# Mutating a minibinder against a tail fiber protein

The target was a tail fiber protein.

Target sequence: MAKYLDLTGLKYFITKRIGKTDISKIGDGTCTGAISALNQSLGNKDWKQKTSTTTRKDWYRLSGDYIEEIGFISFNSIDISVGLGYTYYNKGQPYGLVLANKFSEIYTVQIQPMCNSTIMTSTIATIDVAKGVAKYWLGAATTGKFNLTIMYHVFGKK

Starting binder sequence: MKELLRALIIQIADNPGNEDAQALADEALDAEEQMEKEGASDEELREAIISFAKRFIEILKKSQ

In silico complex, binder last:
């Protein structure tokens, strides 16, 4: 017979076994639906890869409307030879960091060269959000051809 | 197909000391942007991928 749990007993069960927090806007509004939606949201925050080769690795994660992309890219024989005051920078055009992800907005681009044979710097020349490319110069206090890795971090909106 | 095109462009552009590769990457980036604006089909994307890949292979052959 189904009439044996009165309203007071039902309210006690809901409060003590389920809870009072309003979950009506999470998932489909059921307890299991809300747990499933939260679990999917937590999985979306994990770091994922789009490139993993011998010369380039990248990772990205999503947090709400925001996206972070990080990576490492190794280069050989980068020609630093064009003088500018007391420094030198790479021959030719600024290099293109092509991002693995599409961003609707880019708030910051950080590029750090790692070179074991000279002190090296980077300068962001341009950021093309629609193409997902950051152009940058590499500079050093001396001329030469250098092997190096750039490490980069980009934060923006998906 | 869009993800494959992006991956190819990245491989081409990750040759900063190769001027031919840099020029090809810039051209491929322009093509990618245009195809997104026009809503290119998967077949159009595949054709572009094949064309750029063939040109990249030729550039690599010349760089020894």
């Amino acid at each position: 017979m189904a009439k044996y749990l009165d309203l007071t007993g039902l309210k006690y069960f809901i409060t003590k076994r389920i809870g009072k927090t309003d979950i009506s806007k999470i998932g489909d509004g059921t307890c299991t639906g809300a747990i499933s939606a939260l679990n999917q949201s937590l999985g979306n925050k994990d770091w994922k890869q789009k490139t993993s080769t011998t010369t380039r690795k990248d990772w990205y994660r999503l947090s709400g409307d925001y996206i972070e992309e990080i990576g490492f890219i190794s280069f050989n024989s980068i020609d630093i030879s064009v003088g500018l005051g007391y420094t030198y920078y790479n021959k030719g055009q600024p290099y293109g960091l092509v991002l693995a992800n599409k961003f609707s907005e880019i708030y910051t681009v950080q590029i750090q060269p790692m070179c074991n044979s000279t002190i090296m710097t980077s300068t962001i020349a341009t950021i093309d959000v629609a193409k997902g490319v950051a152009k940058y110069w590499l500079g050093a206090a001396t001329t030469g051809k250098f092997n190096l890795t750039i490490m980069y971090h980009v934060f923006g909106k998906k | 197909m869009k993800e494959l095109l992006r991956a190819l462009i990245i491989q081409i552009a990750d040759n900063p000391g190769n001027e031919d590769a840099q020029a090809l990457a810039d051209e491929a980036l322009d093509a990618e942007e245009q195809m997104e604006k026009e809503g290119a089909s998967d077949e159009e994307l595949r054709e572009a991928i094949i064309s750029f890949a063939k040109r990249f292979i030729e550039i690599l052959k010349k760089s020894q």

All structures and binding outcomes described here were computed, not measured.

## Step 1: p.Ala7Gln and p.Ala25Met

Binder Ala7, in helix 1, became glutamine, and Ala25, in helix 2, became methionine. Neither alanine had kept steady contact with the target. Carrying both mutations, the binder was predicted to attach more firmly, and it became the parent, the design on which further mutations were made.

Gln7 hydrogen-bonded to target Thr51 and the backbone of Lys50, while Met25 rested against target Gly96 and Val98. Elsewhere in the binder, Glu3 gained a salt bridge to target Lys50, Gln22 a hydrogen bond to the target's Gly96 backbone, and Leu29 a contact with target Lys131. The longer side chains probably reached surface that alanine could not, though neither could be credited alone.

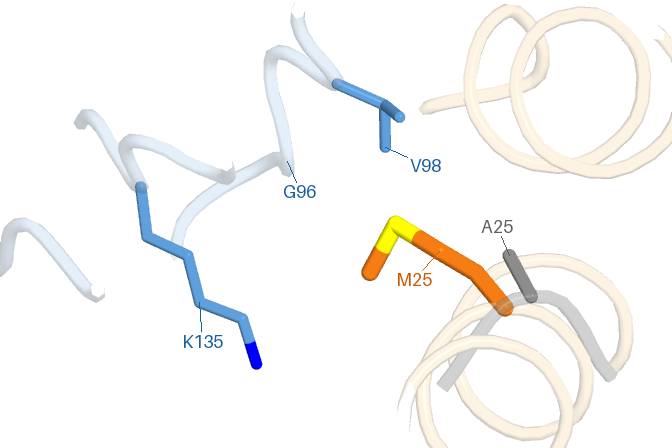
The p.Ala25Met site, with the old side chain gray, the new one orange, and target Gly96, Val98 and Lys135 blue. Throughout, dashed lines are the polar contacts of just the one model drawn; only those that persist from model to model count as bonds in the text.

## Step 2: p.Glu3Arg

Arginine replaced binder Glu3, the helix 1 residue salt-bridged to target Lys50. Set against the parent, the variant was about equal in predicted binding, so the parent stayed.

Arg3 hydrogen-bonded to the backbone of target Lys50. Either this made up for the salt bridge, or the bridge had contributed little.

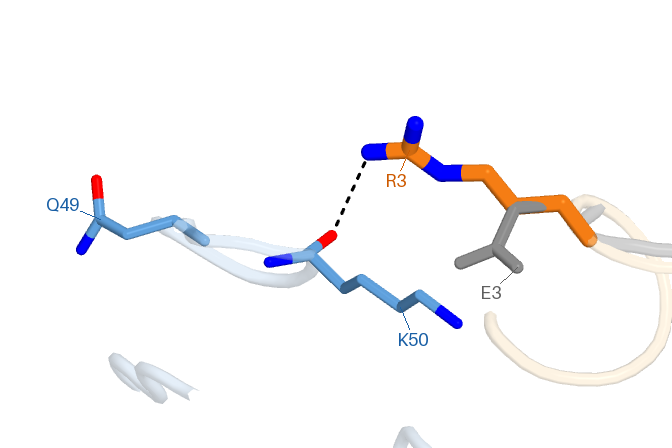
The p.Glu3Arg site beside target Gln49 and Lys50.

## Step 3: p.Glu33Tyr

Binder Glu33, in helix 2, had lain against target Lys131 and formed a salt bridge with it. For p.Glu33Tyr, the computed call was better binding, and this variant became the parent.

Tyr33 gave up the charge pairing but covered both Ala130 and Lys131 of the target. Its ring probably suited the nonpolar surface offered by an alanine and the hydrocarbon stem of a lysine.

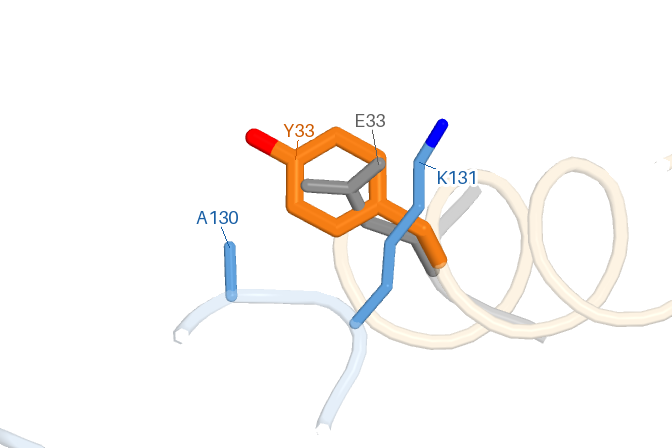
The p.Glu33Tyr site with target Ala130 and Lys131.

## Step 4: p.Ile10Trp and p.Tyr33Met

Tryptophan replaced binder Ile10, which sat in helix 1 against target Arg56, Val98 and Ala100. Methionine replaced binder Tyr33, over target Ala130 and Lys131. Carrying both, the binder formed a predicted interaction far weaker than the parent's, and was set aside.

The variant could not be placed reliably on the target, leaving its contacts unknown. Tryptophan may have been too bulky, but losing the ring at position 33 could also have mattered.

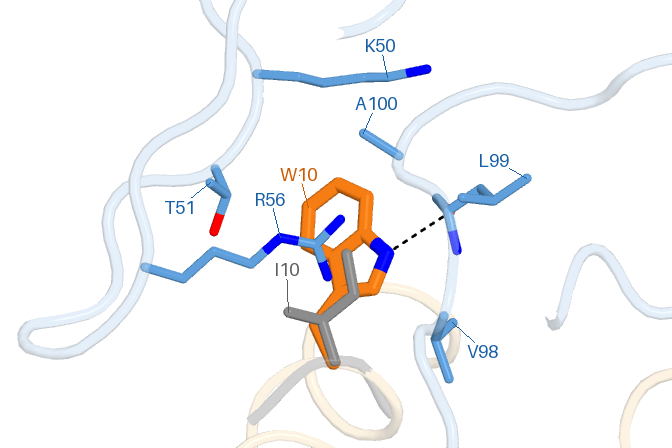
The p.Ile10Trp site with target residues including Arg56, Val98 and Ala100.

## Step 5: p.Leu29Asp

The binder was altered by p.Leu29Asp in helix 2, where leucine had touched target Val98 and Val133. Its predicted grip was greatly loosened, and the parent was kept.

Asp29 left both valines and lay against target Lys131. Binder Glu32 gained a salt bridge to target Lys102, but binder Arg6 also pressed against that lysine, bringing like charges together. The likeliest cost was putting a carboxylate, which prefers water, at a hydrophobic patch.

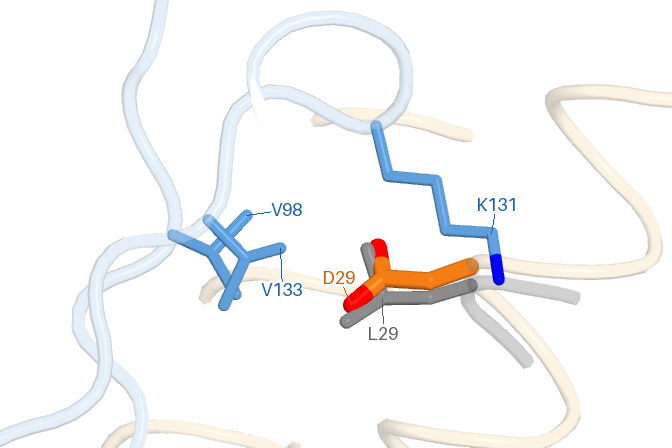
The p.Leu29Asp site with target Val98, Lys131 and Val133.

## Step 6: p.Gln7Tyr and p.Pro16Tyr

Tyrosine replaced both binder Gln7, hydrogen-bonded to target Lys50 and Thr51, and binder Pro16, a loop residue nestled against target Phe75, Ile78 and Tyr95. With this pair, the binder was expected to attach far less firmly than the parent, and neither mutation was retained.

Tyr7 only grazed target Thr51 and Thr53. Tyr16 kept proline's partners and added packing and hydrogen bonds with target Tyr136 and the Gly96 backbone. Binder Glu3 lost its salt bridge and Gln22 its hydrogen bond. The lost polar contacts may have contributed, but this step could not separate the mutations.

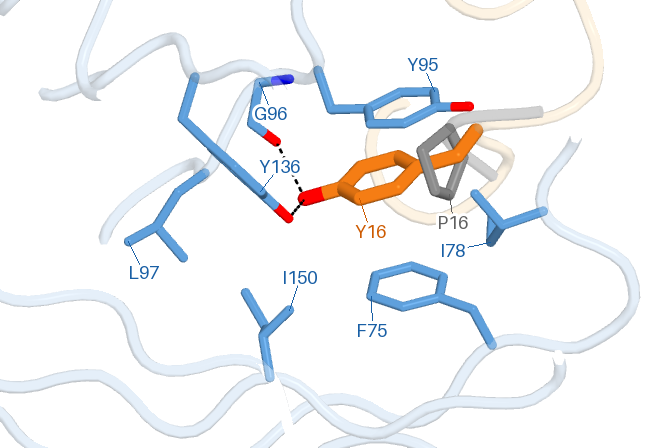
The p.Pro16Tyr site with target residues including Phe75, Ile78, Tyr95 and Tyr136.

## Step 7: p.Pro16Tyr

Here tyrosine replaced only binder Pro16, the neighbor of target Phe75, Ile78 and Tyr95. Compared with the parent, the variant showed far inferior predicted binding and was dropped.

Tyr16 retained those neighbors and again hydrogen-bonded to target Tyr136 and the Gly96 backbone, so the contacts did not explain the decline. Fitting a large ring may have strained the loop. Whatever the cause, this mutation was enough for a large loss without any change at position 7.

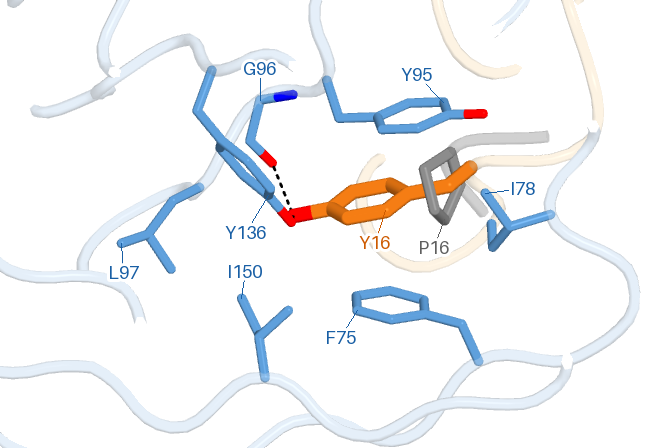
The p.Pro16Tyr site with target residues including Tyr95, Gly96 and Tyr136.

## Step 8: p.Pro16Met and p.Asp30Trp

Binder Pro16, on that same hydrophobic patch, became methionine. Binder Asp30, salt-bridged from helix 2 to target Lys131, became tryptophan. The computed call was far worse binding, and the parent stood.

Met16 touched target Phe75, Tyr95 and Tyr136 but not Ile78. Trp30 leaned on target Lys131 without pairing its charge, and binder Gln22 lost its hydrogen bond. Bulk at position 16 was again a plausible cause, although the missing salt bridge might have shared the blame.

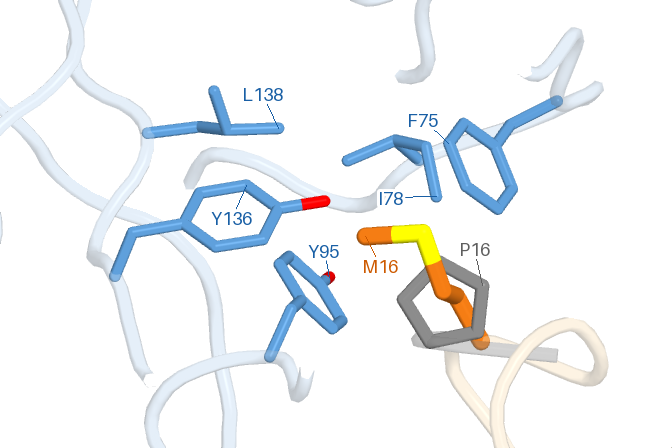
The p.Pro16Met site with target Phe75, Ile78, Tyr95, Tyr136 and Leu138.

## Step 9: p.Gly17Trp

Binder Gly17, in the loop, had only brushed target Ile78 and Tyr95. Carrying p.Gly17Trp, the binder formed a weaker modelled interaction than the parent, and was not pursued.

Trp17 merely skimmed target Asn76 and Ser77. Binder Arg6 gained contact with target Ala100, while binder Gln22 lost its bond to target Gly96. Glycine allows backbone angles that other residues resist, so tryptophan may have disturbed the loop for little packing in return.

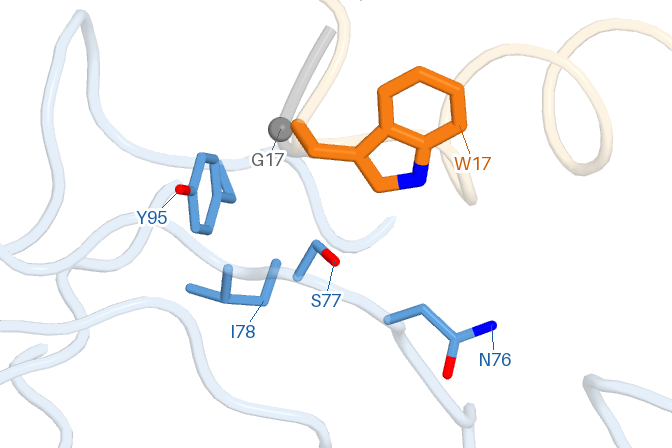
The p.Gly17Trp site with target Asn76, Ser77, Ile78 and Tyr95.

## Step 10: p.Leu29Met

The binder was altered by p.Leu29Met, replacing the leucine seated on target Val98 and Val133. Its computed grip was thereby loosened, so leucine stayed.

Met29 touched target Lys131 and Val133 but missed Val98. The penalty was smaller than with aspartate, suggesting that hydrophobicity mattered here and that leucine's branched shape fitted better than a flexible, unbranched chain.

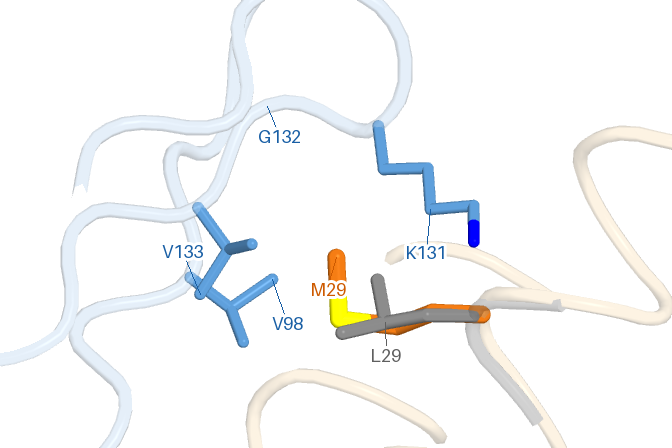
The p.Leu29Met site with target Val98, Lys131, Gly132 and Val133.

## Step 11: p.Asp14Glu

Binder Asp14, in helix 1, had formed a salt bridge with target Arg56 and touched Ile73. Carrying p.Asp14Glu, the binder was predicted to attach about as firmly as the parent, which was kept.

Glu14 lacked the salt bridge but hydrogen-bonded to target Thr55 and lay against Arg56 and Ile73. Binder Arg6 gained contact with target Ala100, while binder Gln22 lost its hydrogen bond and Leu29 its contact with target Val98. Gains and losses may have cancelled.

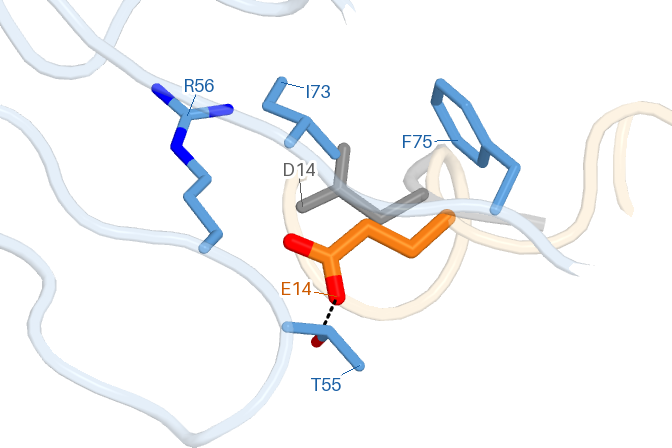
The p.Asp14Glu site with target Thr55, Arg56, Ile73 and Phe75.

## Step 12: p.Tyr33Phe

This mutation removed the hydroxyl from binder Tyr33, which covered target Ala130 and Lys131. Set against the parent, the variant was essentially indistinguishable in predicted binding, and tyrosine remained.

Phe33 covered the same residues. The benefit of tyrosine therefore probably came from its ring, with little owed to the hydroxyl.

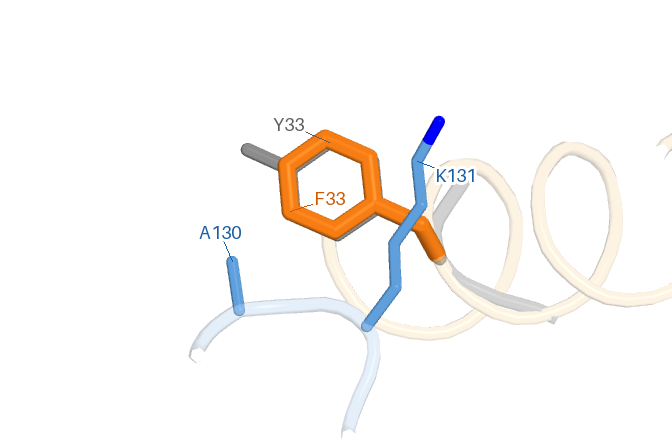
The p.Tyr33Phe site with target Ala130 and Lys131.

## Step 13: p.Glu3Ser and p.Glu36Arg

Serine replaced binder Glu3, and arginine replaced Glu36 in helix 2. These glutamates had formed salt bridges with target Lys50 and Lys102, respectively. The computed call was no clear difference, leaving the parent in place.

Ser3 made no lasting contact. Arg36 lay against target Lys102 despite their like charges and hydrogen-bonded to the target's Ala130 backbone. Neither salt bridge appeared essential, although arginine's new contacts may have masked a cost.

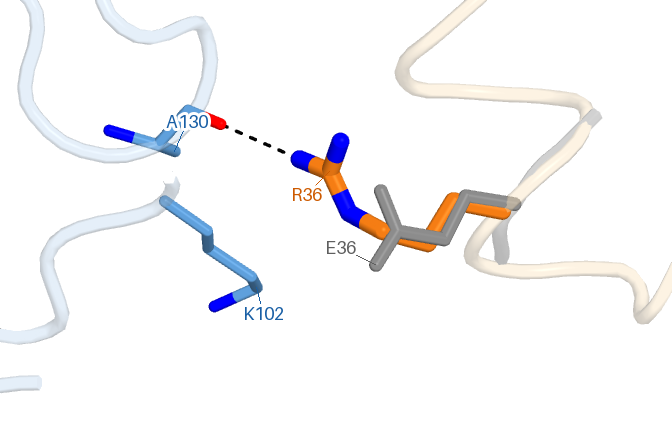
The p.Glu36Arg site with target Lys102 and Ala130.

## Step 14: p.Glu3Trp

Binder Glu3 had rested on target Lys50 and paired with its charge. Carrying p.Glu3Trp, the binder formed a predicted interaction that roughly matched the parent's, and the mutation was not adopted.

Trp3 made only glancing contact with that lysine. The position probably had enough open space to accept a large ring without gaining from it.

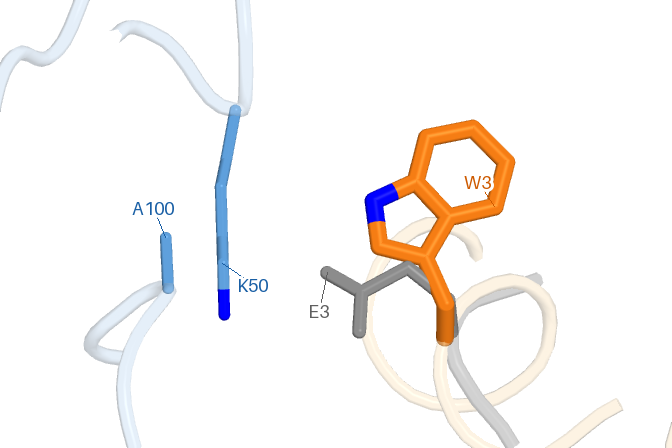
The p.Glu3Trp site with target Lys50 and Ala100.

## Step 15: p.Pro16Gly

The binder was altered by p.Pro16Gly, removing the ring that met target Phe75, Ile78 and Tyr95. Its predicted grip stayed about as it was, and the parent was retained.

Gly16 scarcely reached target Phe75 and Tyr95. Binder Gln22 exchanged its hydrogen bond to target Gly96 for packing against Tyr95. Since proline could be removed without clear cost, the losses in steps 6 to 8 more likely reflected added bulk or the accompanying mutations.

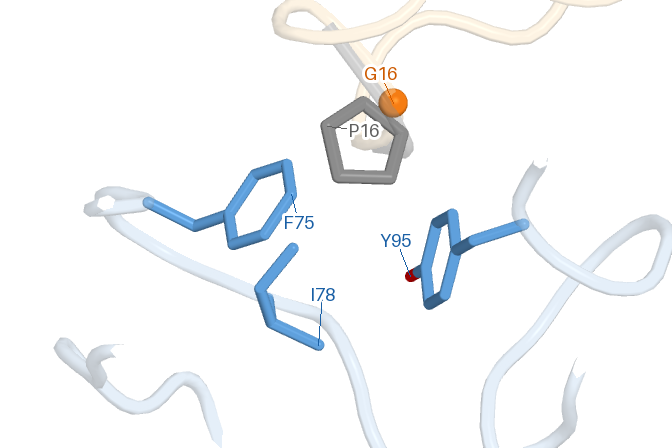
The p.Pro16Gly site with target Phe75, Ile78 and Tyr95.

## Step 16: p.Glu19Tyr and p.Gln22Tyr

In binder helix 2, tyrosines replaced Glu19, which had grazed target Gly92, and Gln22, which had hydrogen-bonded to the target's Gly96 backbone. With both, the binder was expected to attach less firmly than the parent, and the pair was discarded.

Tyr19 only brushed target Gln93, and Tyr22 settled against target Tyr95. Binder Arg6 and Glu36 gained packing against target Ala100 and Lys102, respectively. However, binder Asp14 lost its links to target Arg56 and Ile73, and binder Leu29 left target Val98. Such scattered changes suggested that the binder had shifted, though neither mutation could be singled out.

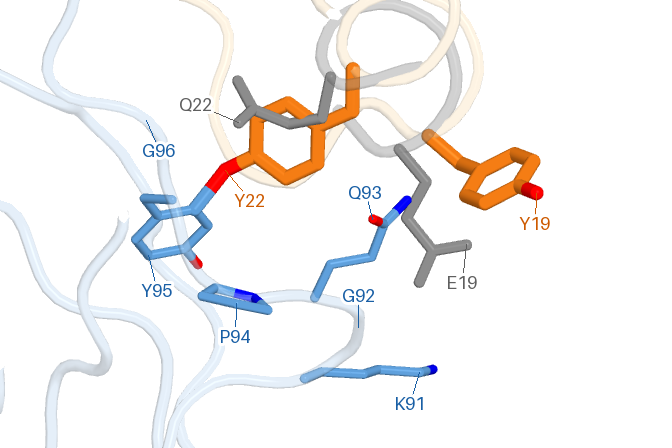
The p.Glu19Tyr and p.Gln22Tyr sites with target Lys91 through Gly96.

## Step 17: p.Glu3Gly

Glycine replaced binder Glu3, removing the side chain that lay against target Lys50 in a salt bridge. Compared with the parent, the variant showed much the same predicted binding, and the parent stayed.

Gly3 had no persistent contact with the target. As with arginine, serine and tryptophan, the bridge seemed dispensable, perhaps because surrounding water weakened its contribution.

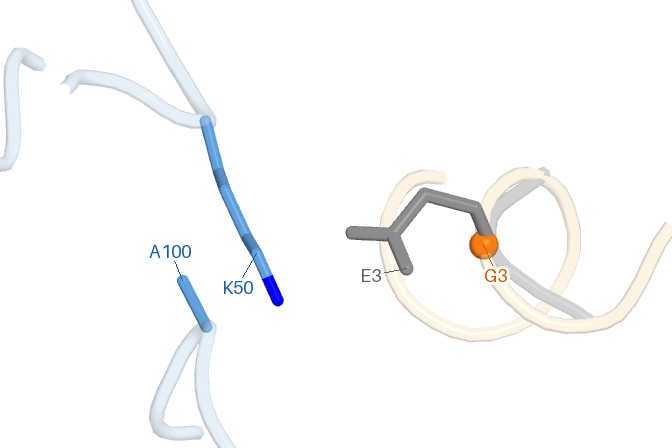
The p.Glu3Gly site with target Lys50 and Ala100.

## The resulting design: p.Ala7Gln, p.Ala25Met and p.Glu33Tyr

The best design overall was the parent established in step 3. It was predicted to bind far better than the starting design, and its interface was modelled with confidence.

Final binder sequence: MKELLRQLIIQIADNPGNEDAQALMDEALDAEYQMEKEGASDEELREAIISFAKRFIEILKKSQ

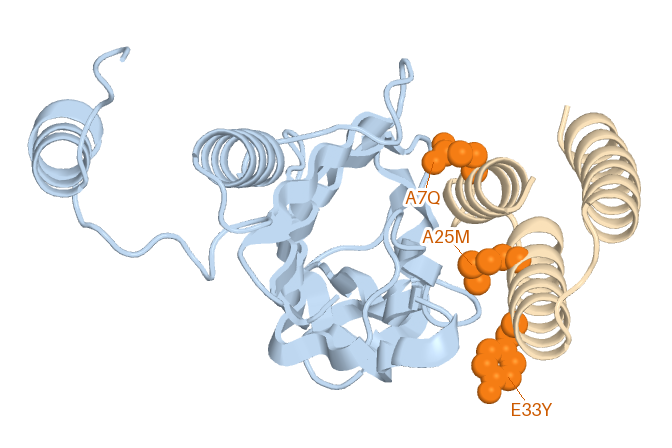
The whole final complex, with the target pale blue, the binder pale orange, and the side chains changed by p.Ala7Gln, p.Ala25Met and p.Glu33Tyr as orange spheres.

## What this target wanted from a binder

The predictions favored hydrophobic side chains around target Val98, supplied by binder Ile9, Ile10, Ala13, Met25 and Leu29, with leucine preferred to methionine at position 29. They also favored Gln7 and Met25 as a pair, and an aromatic ring, tyrosine or phenylalanine, at position 33 over target Ala130 and Lys131.

Polar contacts surrounded this center. Binder Arg6 hydrogen-bonded to the target backbone at Leu99, Lys131 and Gly132, while binder Asp26 and Asp30 paired with target Lys135 and Lys131, respectively, though none of these was tested alone. Binder position 14 accepted either acidic residue, position 3 tolerated everything tried, and position 36 accepted arginine alongside p.Glu3Ser.

In the binder's loop, the predictions favored small residues: proline or glycine at position 16 and glycine at 17. They argued against bulk there, even when it added contacts, and against aspartate at position 29. The pairs p.Ile10Trp with p.Tyr33Met, p.Pro16Met with p.Asp30Trp, and p.Glu19Tyr with p.Gln22Tyr were also disfavored, with each mutation's share unresolved.